Fitting a minibinder to the phosphocarrier protein HPr

The starting design is a helical minibinder of 85 residues set against HPr, the phosphocarrier protein of the phosphotransferase system, from Bacillota. Every structure and binding effect here is computed, not measured.

Target sequence: MIQFTYTIQDPQGIHARPAGMLVKEAAKFQSKCSVAGNGKTGDLKRIFSLMGMGIKAGMELTVSVEGPDEKEAAAALEAFLKANL

Starting binder sequence: SERDMYEDLKEFVEEMPDEEVLERAEEFIKILEELLAEEKPGSKEAKELARVIRFFKRLAKAARSGKSLREAKREALRIIERMLQ

The predicted pose of the binder on its target:
Amino acid sequence: MIQFTYTIQDPQGIHARPAGMLVKEAAKFQSKCSVAGNGKTGDLKRIFSLMGMGIKAGMELTVSVEGPDEKEAAAALEAFLKANL
Amino acid sequence: SERDMYEDLKEFVEEMPDEEVLERAEEFIKILEELLAEEKPGSKEAKELARVIRFFKRLAKAARSGKSLREAKREALRIIERMLQ
């Protein structure tokens, strides 16, 4: 299992477009991809789960990745967050 | 896939606290309308988004109408079950 944290920089938080793109990115991998933030937990492969967390600018997320491709998945998800959120 | 999206929606509504129903429905209408605006008009994806937007609009209307939030949520779940068929 690989965990990393990221603090959302986008002033709109995790809004619709980047949320959809993030879910598509996570869906490329077999590993389980979960997220904790705003006092909630969610599944990065489920758009309603993710968007229902209400993640806003400045909030810290903890991303947990576990599975056969967890190294690749964690690297891709962290890169996505840095580039888009 | 369309079925995966409706299953995600069902779980989201089942887990939603009753007191959050109206706020969540209104929040998701805004989010989904942004996603719809990015889709090709008339596509399968656009039609699916439009159905989910209509679902949340019905949920918000029921919540405003003075029905118990628990009953509004139960009606919403019955609608989702029909969407899965």
């Amino acid at each position: 299992m690989i965990q990393f944290t990221y603090t959302i920089q986008d002033p709109q938080g995790i809004h619709a477009r980047p949320a959809g793109m993030l879910v598509k990115e996570a869906a490329k991998f077999q590993s389980k991809c979960s997220v904790a933030g705003n006092g909630k937990t969610g599944d990065l492969k489920r758009i309603f789960s993710l968007m229902g967390m209400g993640i806003k600018a400045g909030m810290e997320l903890t991303v947990s990745v576990e599975g056969p491709d967890e190294k690749e998945a964690a690297a891709a998800l962290e890169a996505f967050l840095k580039a888009n959120l | 896939s369309e079925r995966d999206m409706y299953e995600d929606l069902k779980e989201f509504v089942e887990e939603m606290p009753d007191e959050e129903v109206l706020e969540r429905a209104e929040e998701f209408i805004k989010i989904l309308e942004e996603l719809l605006a990015e889709e090709k008009p008339g596509s399968k994806e656009a039609k699916e988004l439009a159905r989910v937007i209509r679902f949340f609009k019905r949920l918000a209307k029921a919540a405003r109408s003075g029905k118990s939030l628990r009953e509004a949520k139960r009606e919403a779940l019955r609608i989702i079950e029909r969407m899965l068929q």

Three binder helices surround target Phe48 with Asp8, Leu9, Phe12, Phe28, Leu32, Val52 and Phe56. Binder Ile31 and Leu35 lie against target Ala16, while binder Glu11 and Glu38 form salt bridges with target Arg46 and Arg17, respectively.

Each mutant is built from the reference, the best design so far, and compared with it. All substitutions are in the binder.

Problem: Which way does predicted binding move with Asp4Glu + Phe12Tyr + Lys30Pro + Ile31Val?

Solution: Upward, making this the reference. The binder shifts, and the longer Glu4 takes over from Glu11 in pairing with target Arg46. Tyr12 keeps a ring against target Phe48 and trades target Gly52 for Met51. Val31 stays on target Ala16 and trades target Met51 for Arg17. Position 30 makes no lasting contact either way. No single substitution can be credited.

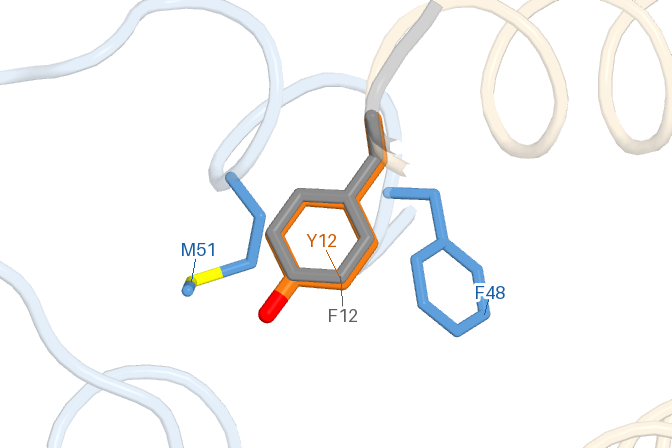
Phe12Tyr beside target Phe48 and Met51, with the old binder overlaid on the new pose (old side chain gray, new orange, target residues blue). These views use one predicted model apiece and draw its polar contacts as dashes; the description keeps to bonds found in a majority of the models.

Problem: How does Leu9Ala + Glu11Lys affect modelled affinity?

Solution: There is no discernible effect, and the reference stays. The smaller Ala9 still reaches target Phe48. Lys11 loses the salt bridge that Glu11 now makes with target Lys40, suggesting that this pairing is dispensable.

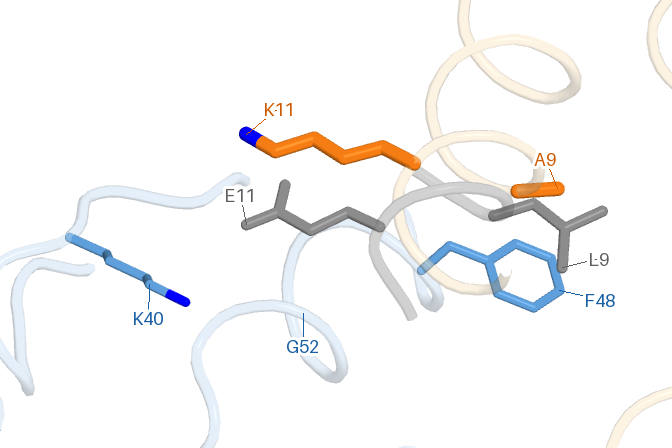
Leu9Ala + Glu11Lys with target Lys40, Phe48 and Gly52.

Problem: Is Phe28Leu + Glu38Trp predicted to be a stronger binder?

Solution: Yes, stronger, and both substitutions are kept. Leu28 holds on to target Ala16 and Phe48 but gives up target Ile47 and Met51, and binder Leu32 picks up the Ile47 contact. Trp38 rests against target Lys24 without the former salt bridge, so nonpolar contact with the lysine's carbon chain may suffice here.

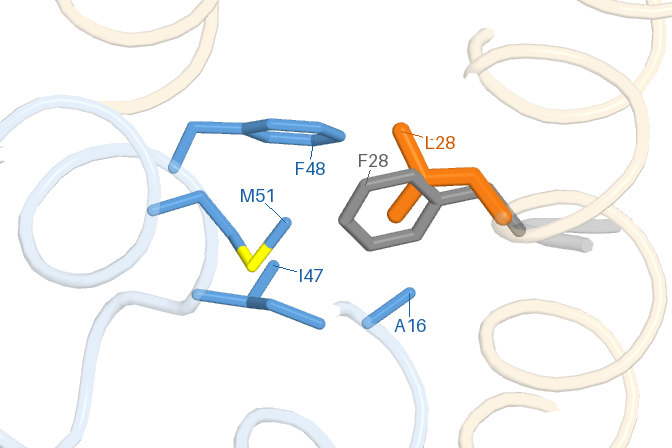
Phe28Leu with target Ala16, Ile47, Phe48 and Met51.

Problem: Does Asp18Pro + Arg24Gln + Leu36Lys make predicted binding less effective?

Solution: No, more effective, and this becomes the reference. None of these positions steadily touches the target before or after, though target Ile47 passes from binder Leu32 to Leu35. The contacts do not explain the gain.

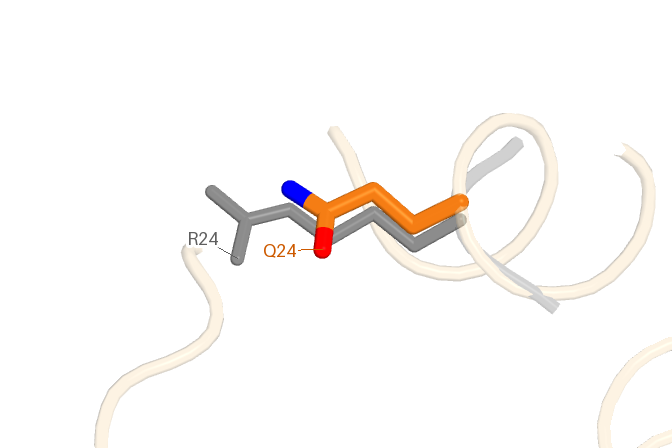
Arg24Gln, with no target residue near enough to draw.

Problem: In which direction does Asp8Glu + Leu28Met + Leu32Thr + Phe56Lys move computed binding?

Solution: Sharply downward, so the mutant is dropped. It cannot be placed reliably on the target. All four original residues touch target Phe48, and polar threonine and charged lysine probably spoil the oily pocket around that ring.

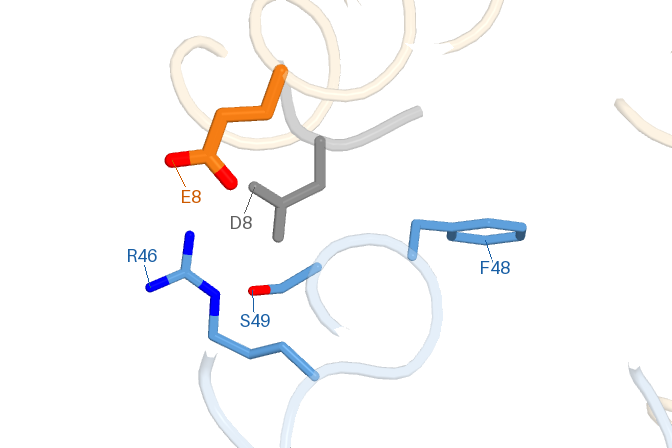
Asp8Glu, overlaid on the earlier pose, with target Arg46, Phe48 and Ser49.

Problem: What does Glu27Ile + Leu35Ile do to predicted affinity?

Solution: It decreases, and the reference stands. Ile27 cannot make glutamate's hydrogen bond to target His15 and only grazes target Ala16. Where Leu35 sits against target Lys24 and Ile47, Ile35 merely brushes target Gly20 and Ile47, perhaps because it branches nearer the backbone.

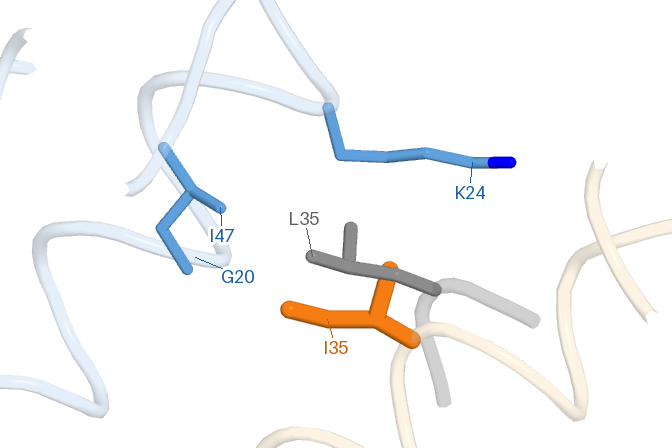
Leu35Ile with target Gly20, Lys24 and Ile47.

Problem: Is Glu4Asp + Asp8Arg + Glu27Leu + Glu34Asp expected to bind more strongly?

Solution: No, far more weakly, and it is set aside. The binder moves, and positions 4 and 8 both lose their salt bridges to target Arg46. Arg8 leaves target Phe48 and hydrogen-bonds to the backbone of target Thr41 and Ser49. Leu27 loses target His15 and Ala16, while Asp34 still pairs with target Lys24 but no longer with Arg17. Poorer charge matching is a likely cause.

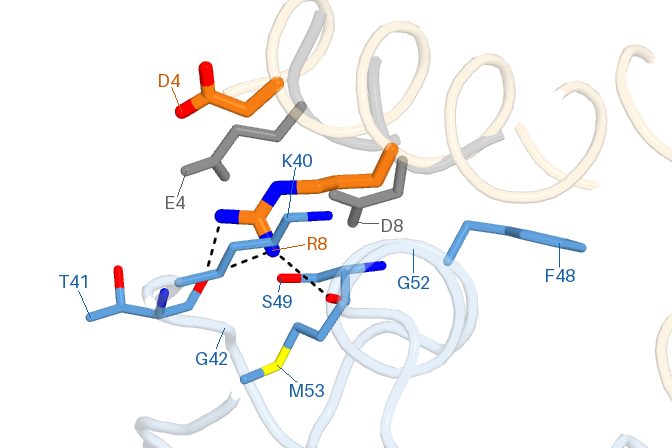
Asp8Arg + Glu4Asp near target Thr41, Phe48 and Ser49, with the old binder overlaid on the new pose.

Problem: Does Leu9Phe + Glu27Gly + Leu28His impair modelled binding?

Solution: Yes, severely, so the reference is unchanged. No dependable placement emerges. Both original leucines touch target Phe48, where phenylalanine may crowd and histidine may be too polar. Glycine removes the side chain that bonds to target His15 and may loosen the helix.

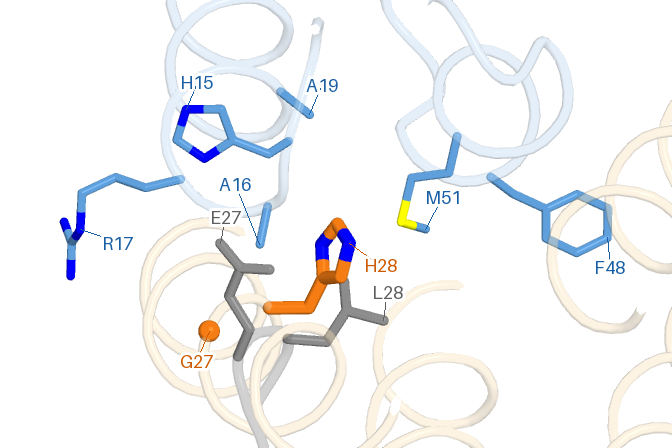
Leu28His + Glu27Gly with target His15, Ala16, Phe48 and Met51.

Problem: For Leu9Tyr + Tyr12Ile + Leu35Ile + Val52Met, which way does predicted binding go?

Solution: Steeply downward, and nothing is kept. The mutant's position on the target is uncertain. In the reference, Leu9, Tyr12 and Val52 all meet target Phe48 and Leu35 meets target Ile47 and Lys24, so side-chain shape plausibly matters as well as hydrophobicity.

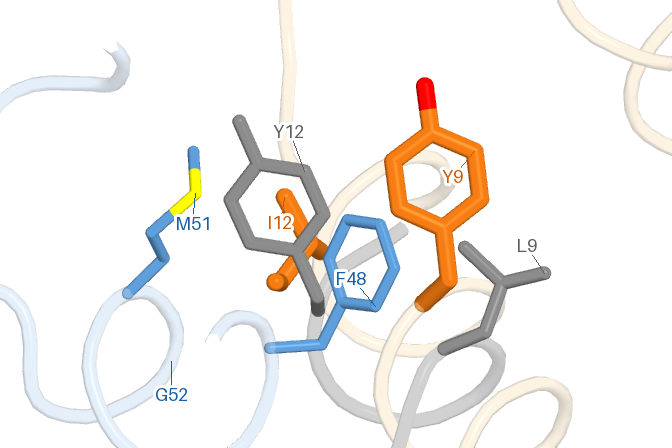
Tyr12Ile + Leu9Tyr with target Phe48, Met51 and Gly52.

Problem: What effect does Glu34Arg + Phe56Leu have on computed affinity?

Solution: It falls greatly, and the reference holds. Arg34 forfeits glutamate's salt bridges to target Arg17 and Lys24, whose charge it now shares, and Leu56 falls short of target Phe48. Other contacts go too, including binder Leu35 with target Ile47. Either substitution could be responsible.

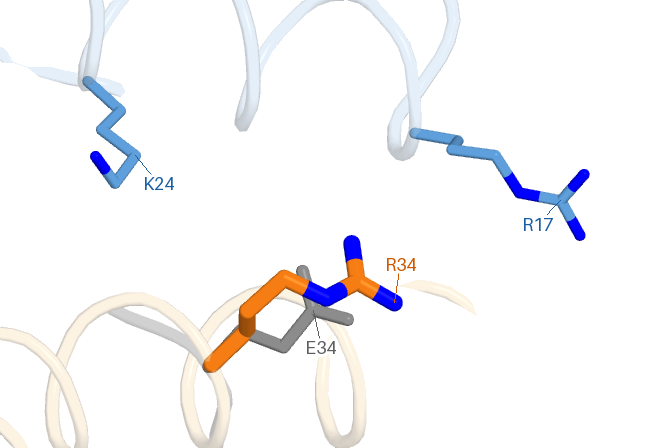
Glu34Arg with target Arg17 and Lys24.

Problem: Is Asp8Asn + Val52Phe a stronger binder in the prediction?

Solution: No, weaker, so it is discarded. Neutral Asn8 leaves target Arg46, Phe48 and Ser49 for target Lys40 and Gly52. The bulkier Phe52 still meets target Phe48, but the binder shifts: Met5 takes up Asp8's old partners, Glu4 loses target Arg46 and Tyr12 loses target Phe48. Lost charge or added bulk could drive this.

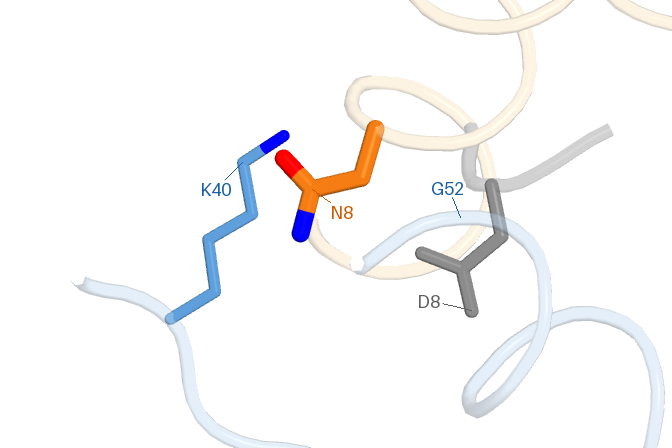
Asp8Asn with target Lys40 and Gly52, the old binder overlaid on the new pose.

Problem: Is Met16Lys + Glu27Asp + Leu69Pro expected to bind less effectively?

Solution: No, more effectively, and it takes over as the reference. Lys16, in a loop, hydrogen-bonds to the backbone of target Met51, whereas Met16 has no stable contact. Asp27 loses target His15 and only skims target Ala16, so the histidine bond appears optional. Position 69 stays out of the interface. The new bond may help, but it is not tested alone.

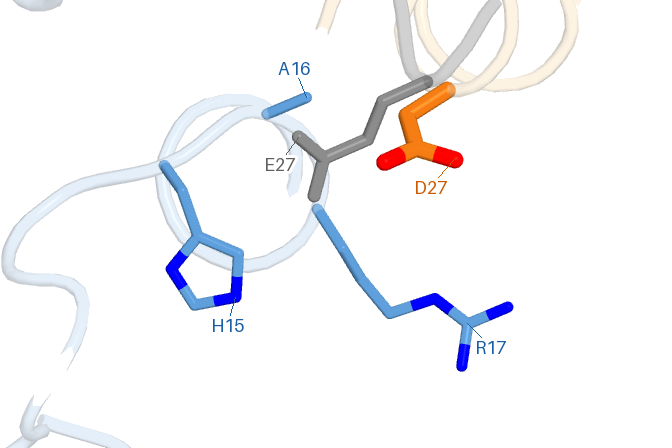
Glu27Asp with target His15, Ala16 and Arg17.

Problem: Where does Leu28Arg + Glu34Tyr take predicted binding?

Solution: Far downward, leaving the reference in place. Leu28 by now touches target Ala16, Phe48 and Met51, and Arg28 retains only the last. Tyr34 exchanges the salt bridge with target Lys24 for contact with target Gly20 and Met21. Binder Asp8 also slips off target Phe48 and Ser49. Charge seems to be added in an oily spot and removed where it has a partner.

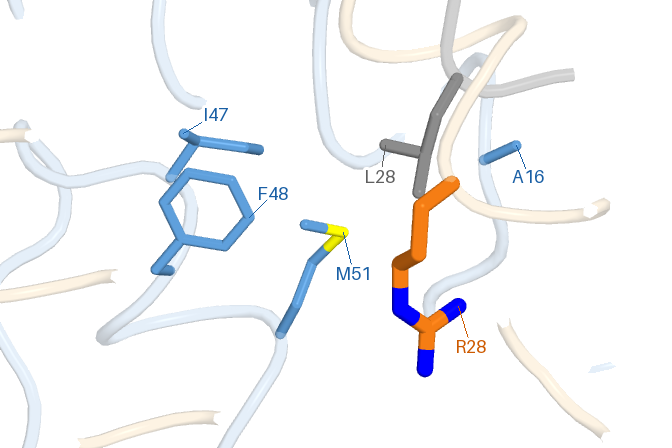
Leu28Arg with target Ala16, Ile47, Phe48 and Met51.

Problem: How does modelled affinity respond to Tyr12Trp + Leu32Ala + Phe56Ser?

Solution: It drops heavily, and the mutant is rejected. All three positions lose target Phe48. Trp12 lies against target Met51 and Gly52, while the small Ala32 and Ser56 make no lasting contact. Binder Lys16 also loses its hydrogen bond. The pocket probably lacks too much of its lining.

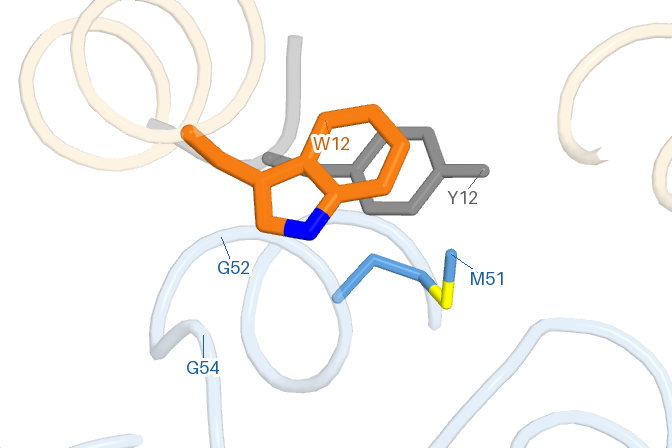
Tyr12Trp with target Met51, Gly52 and Gly54, the old binder overlaid on the new pose.

Problem: Does Glu7Arg + Trp38Leu give a stronger predicted binder?

Solution: Yes, and it becomes the reference. Position 7 has no steady partner in either form, and Leu38 touches target Lys24 as tryptophan does. A large ring seems unnecessary there, but the contacts leave the improvement unexplained.

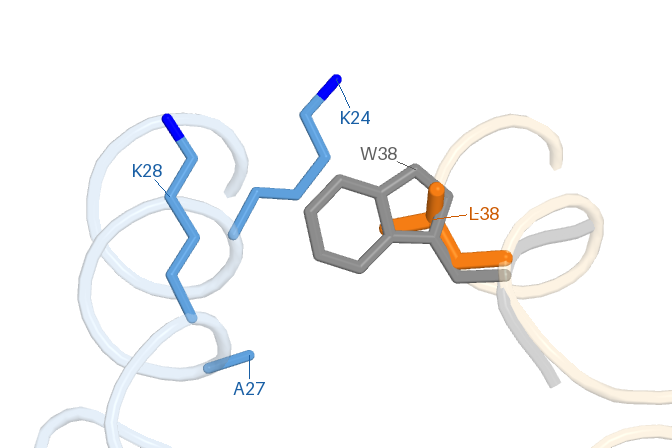
Trp38Leu with target Lys24, Ala27 and Lys28.

Problem: Does Asp8Lys + Leu9Ile + Tyr12Arg make computed binding less effective?

Solution: Yes, much less, so it is not kept. Lys8 and Ile9 still touch target Phe48, but Arg12 leaves it, keeping target Met51 and bonding to its backbone. Positions 4 and 8 lose their salt bridges to target Arg46, as does Glu15 to target Lys40. This basic surface likely repels the added positive charges.

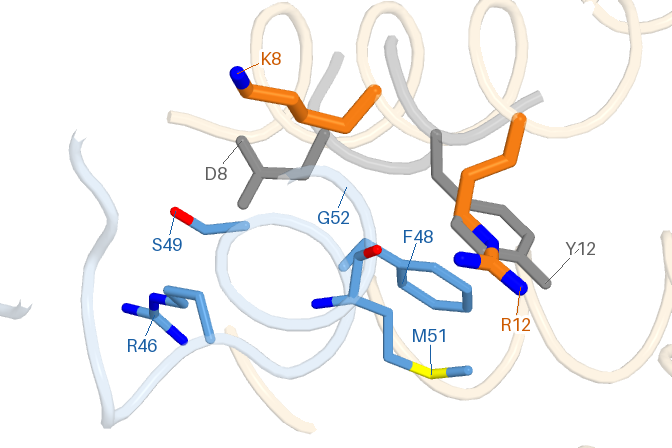
Tyr12Arg + Asp8Lys with target Arg46, Phe48, Ser49 and Met51.

Problem: Which direction does predicted binding take with Glu15Val + Leu32Ala + Glu34Leu + Leu35Ala?

Solution: Strongly downward, and the reference remains. No trustworthy arrangement is found. The substitutions remove the acids paired with target Lys40 and Lys24 and shorten the leucines against target Phe48 and Ile47, so both charge pairing and packing probably suffer.

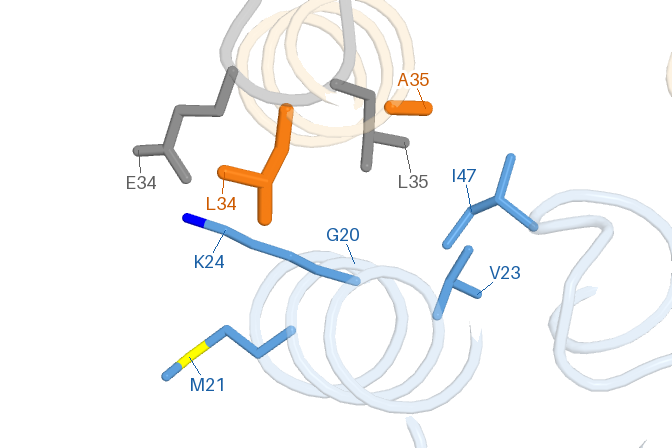
Leu35Ala + Glu34Leu with target Gly20, Lys24 and Ile47.

The best design overall is the reference reached with Glu7Arg + Trp38Leu, and it is predicted to bind far better than the start, with a confidently modelled interface.

Final binder sequence: SEREMYRDLKEYVEEKPPEEVLEQAEDLIPVLEELKALEKPGSKEAKELARVIRFFKRLAKAARSGKSPREAKREALRIIERMLQ

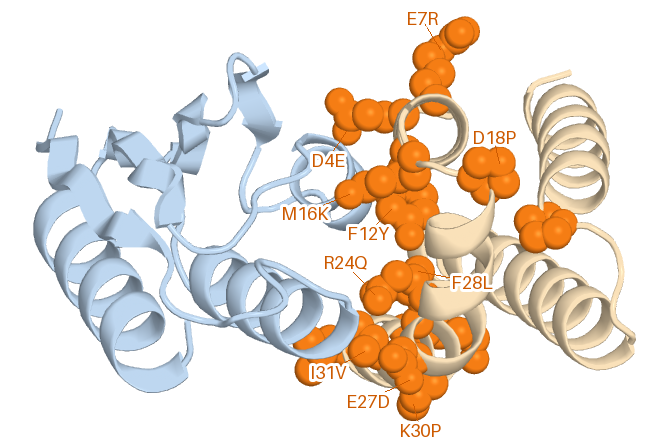
The final complex, with the target pale blue, the binder pale orange and side chains that differ from the start as orange spheres.

The predictions favor a fitted, largely nonpolar pocket around target Phe48, built from binder Leu9, Tyr12, Leu28, Leu32, Val52 and Phe56. Beside it, they favor aliphatic side chains: Val31 on target Ala16, Leu35 on target Ile47 and Lys24, and Leu38 on that same lysine. The rim suits acids, with Glu4 and Asp8 facing target Arg46, Glu15 facing target Lys40 and Glu34 facing target Lys24. Binder Lys16 adds a hydrogen bond to the backbone of target Met51.

The predictions disfavor mutants that put positive charge at binder positions 8, 12, 28 or 34, shrink the side chains at 32 or 56, or replace Leu35. Since every mutant combines substitutions, these preferences are inferences, and the best supported are to keep target Phe48 enclosed and to meet the surrounding basic residues with acids.